# Reading the interface between a minibinder and a DUF86 protein

The target, a DUF86 domain-containing protein from the DPANN group: MSEGKQKTILRELYEGLRQFCEAIGYQKGYQFLDHESITFFLDDILKENSIATKFDRYRKLRNGINYYGNELLIETTKEALSEIPRIIGLLRKYLGD

The starting design, a 66-residue minibinder: MSAEEELEKIQKEFDKQFEELLAAFEKVEEIEDEEEKKKLKKKLKKKIKEFKEKAMEFYKKFAKLL

The binder lays two helices across a largely helical site. Its first helix follows the target from Ile9 through Gln19 to Gln27, while its second meets the target's Leu13, Phe20, Ile88, Arg92 and Leu95.

All structures and binding changes here are computational predictions, not experimental observations. Every swap is made in the binder, and each trial is compared with the working design, the best one so far.

## The hydrophobic face and its borders

Trial 1. What follows from methionine in place of Phe25, glutamate in place of Lys39 and leucine in place of Tyr59?

Prediction: The set is favored by the calculation, and all three swaps enter the working design. Met25 rests on the target's Tyr26 and Gln27, as phenylalanine did, and position 39 has no lasting target contact before or after. Tyr59 hydrogen-bonded to the backbone of the target's Leu13 and Leu17 and touched Leu13, Gly16, Ile84, Pro85 and Ile88. Leucine keeps only Pro85 and Ile88, while the binder's Ile48 gains contact with the target's Asp97. A smaller side chain may let the helices settle better, but this trial cannot apportion credit.

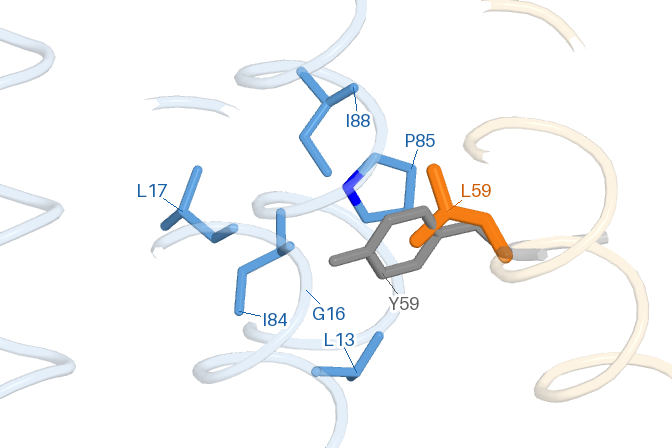
Leucine in place of Tyr59 near the target's Leu13, Pro85 and Ile88, with the old side chain gray, the new one orange and target residues blue. These views use one predicted model apiece and draw its polar contacts as dashes; the description keeps to bonds found in a majority of the models.

Trial 2. How does the design fare with lysine in place of Glu8, arginine in place of Met25 and leucine in place of Phe62?

Prediction: Predicted affinity decreases sharply. The variant has no reliable docked structure, so only the old contacts can guide an explanation. Glu8 lay near the target's like-charged Glu12, Met25 against Tyr26 and Gln27, and Phe62 across Ile9, Glu12 and Leu13. Lost hydrophobic packing could outweigh any relief of repulsion, though no swap is isolated.

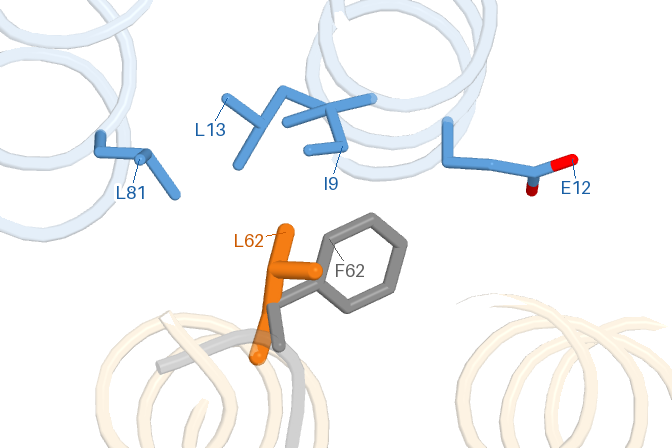
Leucine in place of Phe62, beside the target's Ile9, Glu12, Leu13 and Leu81.

## The second helix at Arg92

Trial 3. What is the effect of leucine in place of Lys52?

Prediction: The calculation strongly disfavors it and cannot place the binder with confidence. Lys52 lay against the target's Phe20, Arg92 and Leu95, hydrogen-bonded to the backbone of the latter two, and formed a salt bridge with Asp97. Leucine offers a nonpolar surface but no charged tip, which probably matters here.

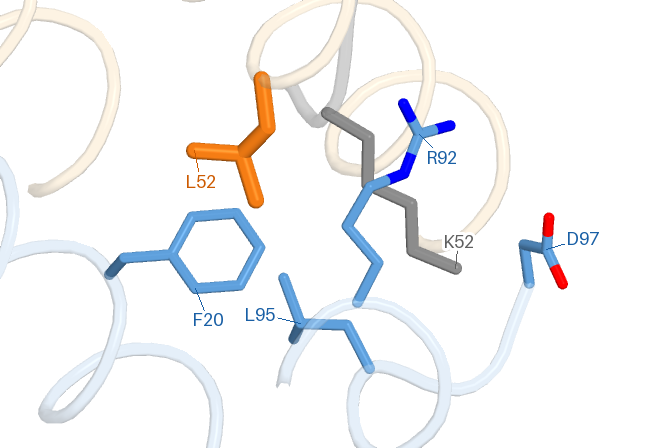
Leucine in place of Lys52, laid onto the earlier pose near the target's Phe20, Arg92, Leu95 and Asp97.

Trial 4. What about tyrosine in place of Met56?

Prediction: There is a large decrease in predicted affinity, and the binding arrangement becomes uncertain. Met56, one helical turn beyond Lys52, leaned on the target's Arg92. A rigid ring may not fit where flexible methionine does.

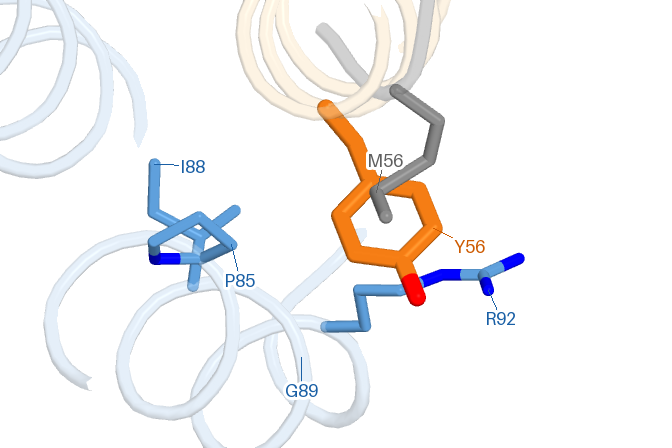
Tyrosine in place of Met56, with the target's Pro85, Ile88, Gly89 and Arg92.

## The aromatic center

Trial 5. How does tyrosine in place of Phe14 affect the design?

Prediction: This swap is strongly disfavored by the calculation, which finds no dependable docking. Phe14, on the first helix, sat against the target's Gly16 and Gln19. Glycine lets a ring approach closely, so the added hydroxyl may lack room or a hydrogen-bond partner.

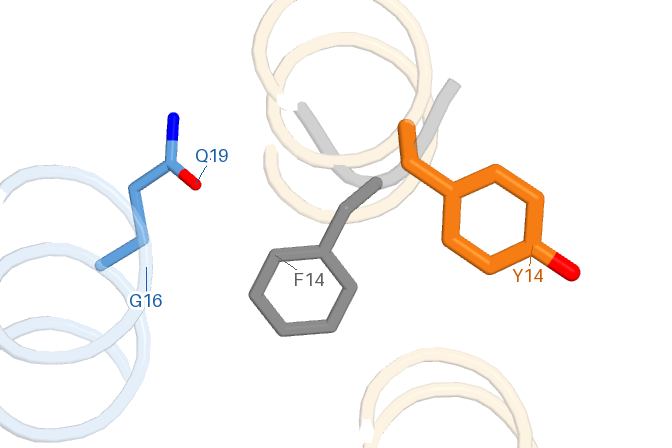
Tyrosine in place of Phe14, overlaid on the earlier pose by the target's Gly16 and Gln19.

Trial 6. What happens with tyrosine in place of Phe18, tryptophan in place of Phe51 and leucine in place of Phe58?

Prediction: Predicted affinity decreases steeply, with no trustworthy complex to inspect. Phe18 covered the target's Gln19, Glu22 and Ala23; Phe51 met Phe20, Ala23 and Leu95; Phe58 touched Gly16. Enlarging two rings and removing a third plausibly spoils a close fit, but their separate effects are unknown.

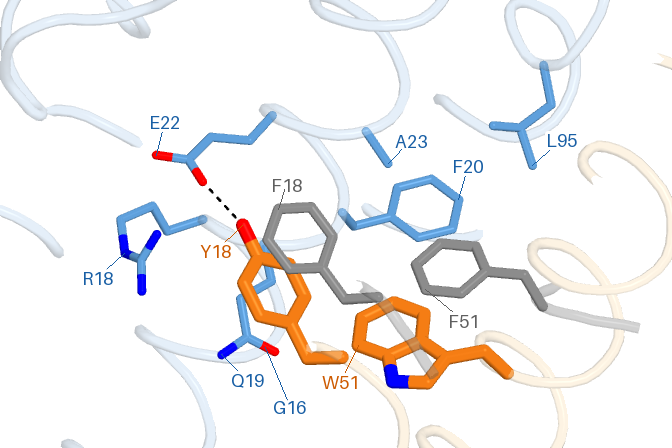
Tryptophan in place of Phe51 and tyrosine in place of Phe18, around the target's Gln19, Phe20, Ala23 and Leu95.

## The target's C-terminal end

Trial 7. What does glycine in place of Lys52 do?

Prediction: The calculation disfavors it heavily and leaves the binder's position unresolved. Glycine gives up the side chain that reached the target's Phe20, Arg92, Leu95 and Asp97, and it tends to destabilize helices. Since helix-friendly leucine also fares badly, the loss of lysine's reach and charge is the likelier shared cause.

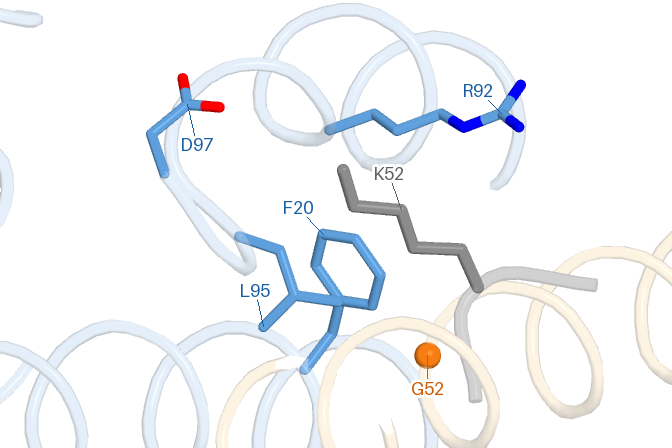
Glycine in place of Lys52, opposite the target's Phe20, Arg92, Leu95 and Asp97.

Trial 8. How is leucine in place of Ile48 received?

Prediction: Predicted affinity decreases greatly, and no convincing docking emerges. Ile48 nestled against the target's Leu95, Gly96 and Asp97. The two side chains are the same size but branch differently, so shape may matter, although the contacts do not explain so large an effect.

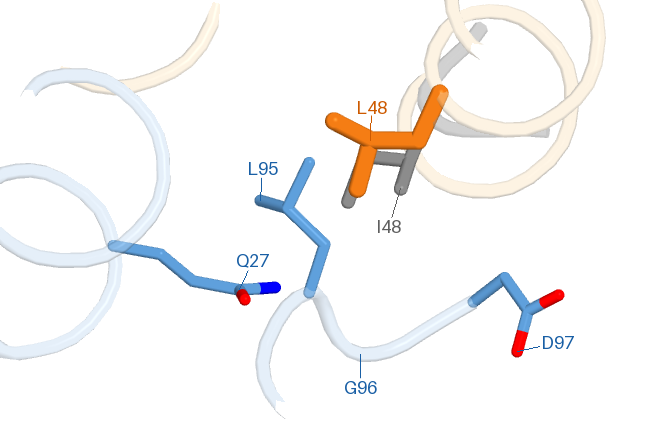
Leucine in place of Ile48, set on the earlier pose beside the target's Leu95, Gly96 and Asp97.

## Around Gln19 and across the two helices

Trial 9. What comes of asparagine in place of Asp15?

Prediction: The swap is strongly favored by the calculation and joins the working design. Aspartate hydrogen-bonded to the target's Gln19; asparagine keeps that bond and also packs against the residue. A neutral amide can both donate and accept hydrogen bonds, and it may better suit a target helix that carries Glu12, Glu15 and Glu22.

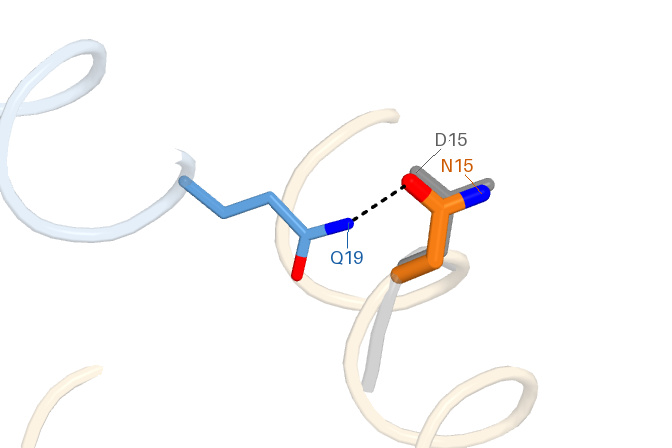
Asparagine in place of Asp15, next to the target's Gln19.

Trial 10. What results from arginine in place of Gln11, glutamine in place of Phe18 and leucine in place of Met56?

Prediction: A large decrease in predicted affinity follows, without a reliable bound structure. Gln11 touched the target's Glu12 and Glu15 and hydrogen-bonded to Gln19. Phe18 covered Gln19, Glu22 and Ala23, while Met56 only grazed Ile88 and Arg92. Disturbing two partners of Gln19 could be costly, but the cause cannot be pinned on one swap.

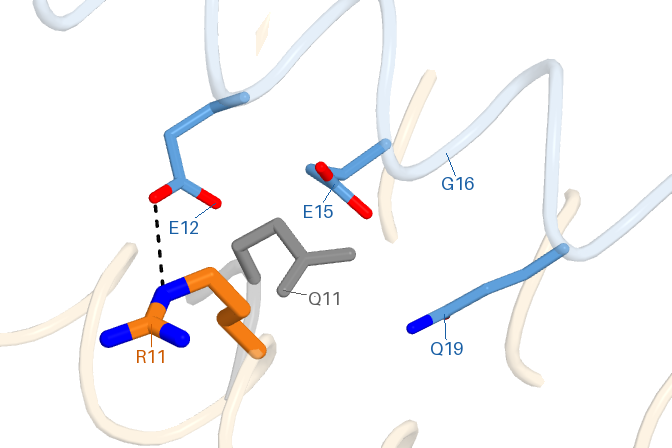
Arginine in place of Gln11, among the target's Glu12, Glu15, Gly16 and Gln19.

Trial 11. How do lysine in place of Glu8, leucine in place of Phe51 and leucine in place of Lys52 perform together?

Prediction: The combination is heavily disfavored by the calculation, and its placement is uncertain. Glu8 touched the target's Glu12, Phe51 met Phe20, Ala23 and Leu95, and Lys52 engaged Arg92, Leu95 and Asp97. Leucine at 52 was very costly alone and could account for the result, so little is learned about the other two.

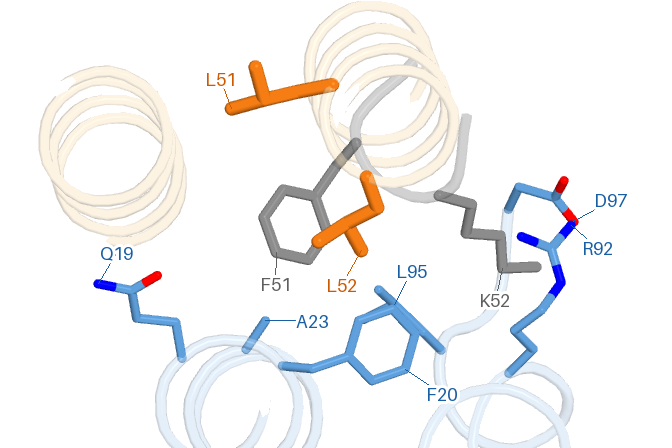
Leucines in place of Lys52 and Phe51, laid onto the earlier pose near the target's Phe20, Ala23, Arg92 and Leu95.

## Beside Ile88

Trial 12. With Asn15 now present, what does tyrosine in place of Met56 do?

Prediction: Predicted affinity again decreases sharply, and the docking is unreliable. Met56 merely brushes the target's Ile88 and Arg92 in this working design. That points more toward a poorly accommodated ring than toward the loss of a major contact.

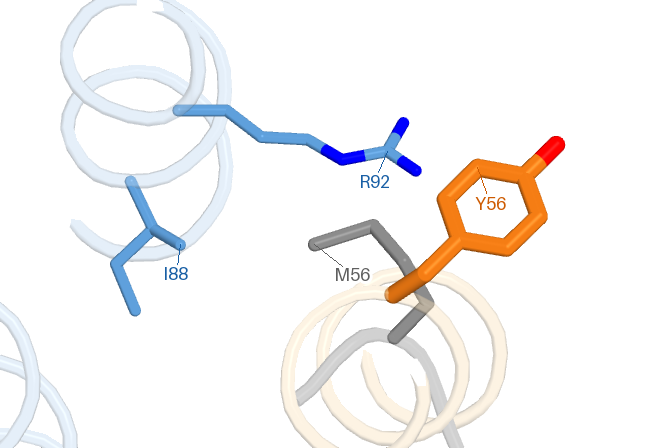
Tyrosine in place of Met56, by the target's Ile88 and Arg92.

Trial 13. What is the outcome of tyrosine in place of Leu59, the residue found there at the start?

Prediction: The reversal is strongly disfavored by the calculation. Tyrosine retains leucine's contacts with the target's Pro85 and Ile88, adds Leu13 and Ile84, and hydrogen-bonds to the Leu13 backbone. Elsewhere, the binder's Lys52 gains the target's Phe20, but its Leu7 loses the target's Thr8, and its Lys45 and Ile48 lose the target's Asp97. The ring may shift the binder, gaining local contacts at the expense of both ends. This single swap supports a role for Leu59 in the first trial's gain.

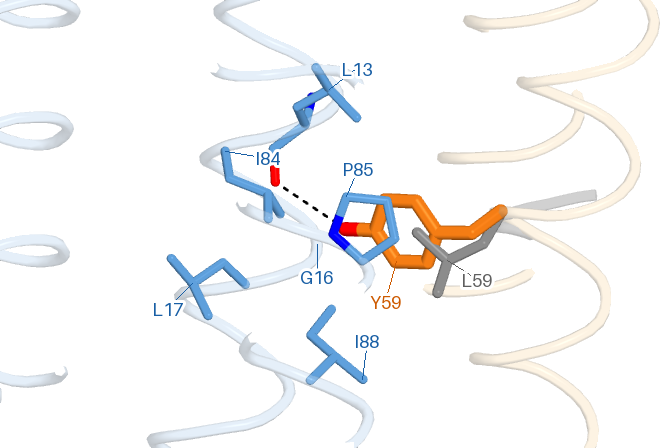
Tyrosine in place of Leu59, amid the target's Leu13, Ile84, Pro85 and Ile88.

## The flanks of the first helix

Trial 14. What changes with glutamine in place of Glu8?

Prediction: Predicted affinity is essentially unchanged, and the working design keeps Glu8. Glutamine preserves the contact with the target's Glu12 while removing the like-charge pairing. That repulsion apparently costs little, perhaps because water screens it.

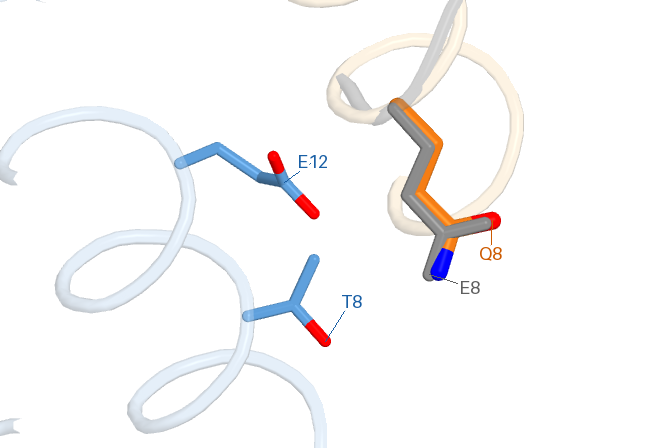
Glutamine in place of Glu8, near the target's Thr8 and Glu12.

Trial 15. And what of glutamine in place of Glu29?

Prediction: Predicted affinity increases, and the working design takes up Gln29. Glutamate had no persistent target contact, whereas glutamine lightly touches the target's Tyr26. At the far end, the binder's Leu7 and Leu65 gain the target's Ile9, Leu65 also gains Leu81, and the binder's Leu66 loses Ile9. Subtle reseating may contribute, since the faint local contact explains little.

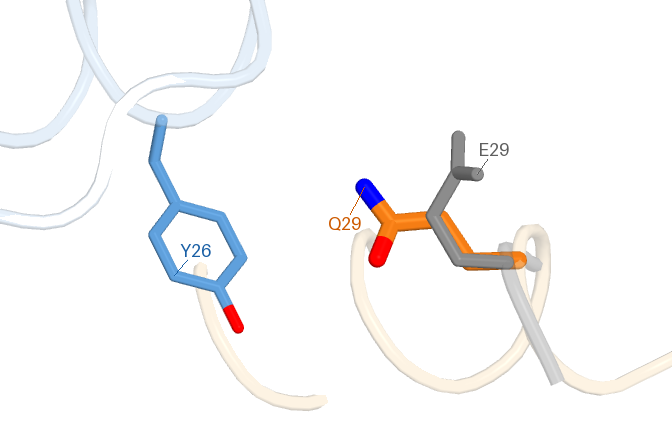
Glutamine in place of Glu29, alongside the target's Tyr26.

## The center and the Arg92 patch

Trial 16. What is expected from tyrosine in place of Phe14, lysine in place of Phe18 and tryptophan in place of Lys52?

Prediction: The calculation strongly disfavors the trio and yields no credible docking. Phe14 and Phe18 flanked the target's Gln19, while Lys52 contacted Arg92 and Leu95 and hydrogen-bonded to their backbone. Tyr14 alone, and other replacements for Lys52, were already very costly, so the effect of Lys18 remains unknown.

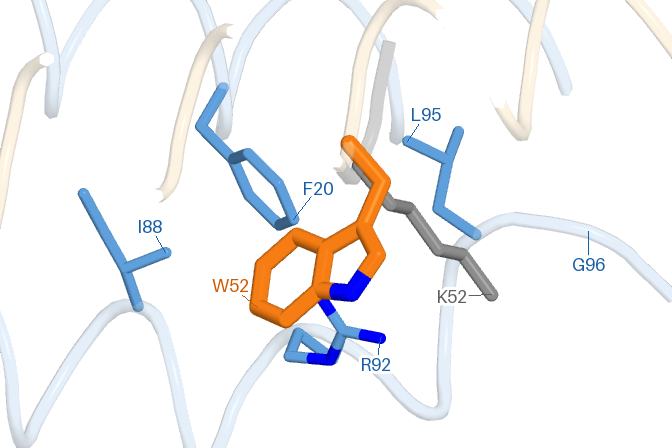
Tryptophan in place of Lys52, overlaid on the earlier pose near the target's Phe20, Arg92 and Leu95.

## What this target wants from a binder

The best design overall carries Asn15, Met25, Gln29, Glu39 and Leu59: MSAEEELEKIQKEFNKQFEELLAAMEKVQEIEDEEEKKELKKKLKKKIKEFKEKAMEFLKKFAKLL

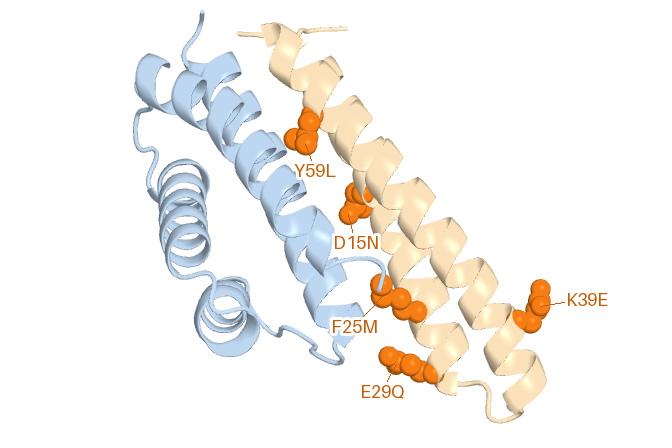
The whole final complex, with the target pale blue, the binder pale orange and side chains that differ from the start as orange spheres.

This design is strongly favored over the start by the calculation, and its interface is modelled with confidence.

The predictions favor a closely fitted hydrophobic center. Binder phenylalanines at 14, 18, 51, 58 and 62 cover the target from Ile9 to Ala23, although only Phe14 was tested alone. On the second helix, they favor isoleucine at 48 against the target's Leu95 and Gly96, lysine at 52 reaching the backbone of Arg92 and Leu95, flexible methionine at 56, and compact leucine at 59 against Pro85 and Ile88. On the first, neutral amides are preferred to acids at 15, facing the target's Gln19, and at 29, near Tyr26. Position 8 accepts glutamate or glutamine, while Met25 and Glu39 have no demonstrated individual benefit.

The swaps to avoid, by these predictions, are tyrosine at 14, 56 or 59, leucine at 48, and leucine or glycine at 52. Overall fit appears to matter more here than extra contacts at any one position.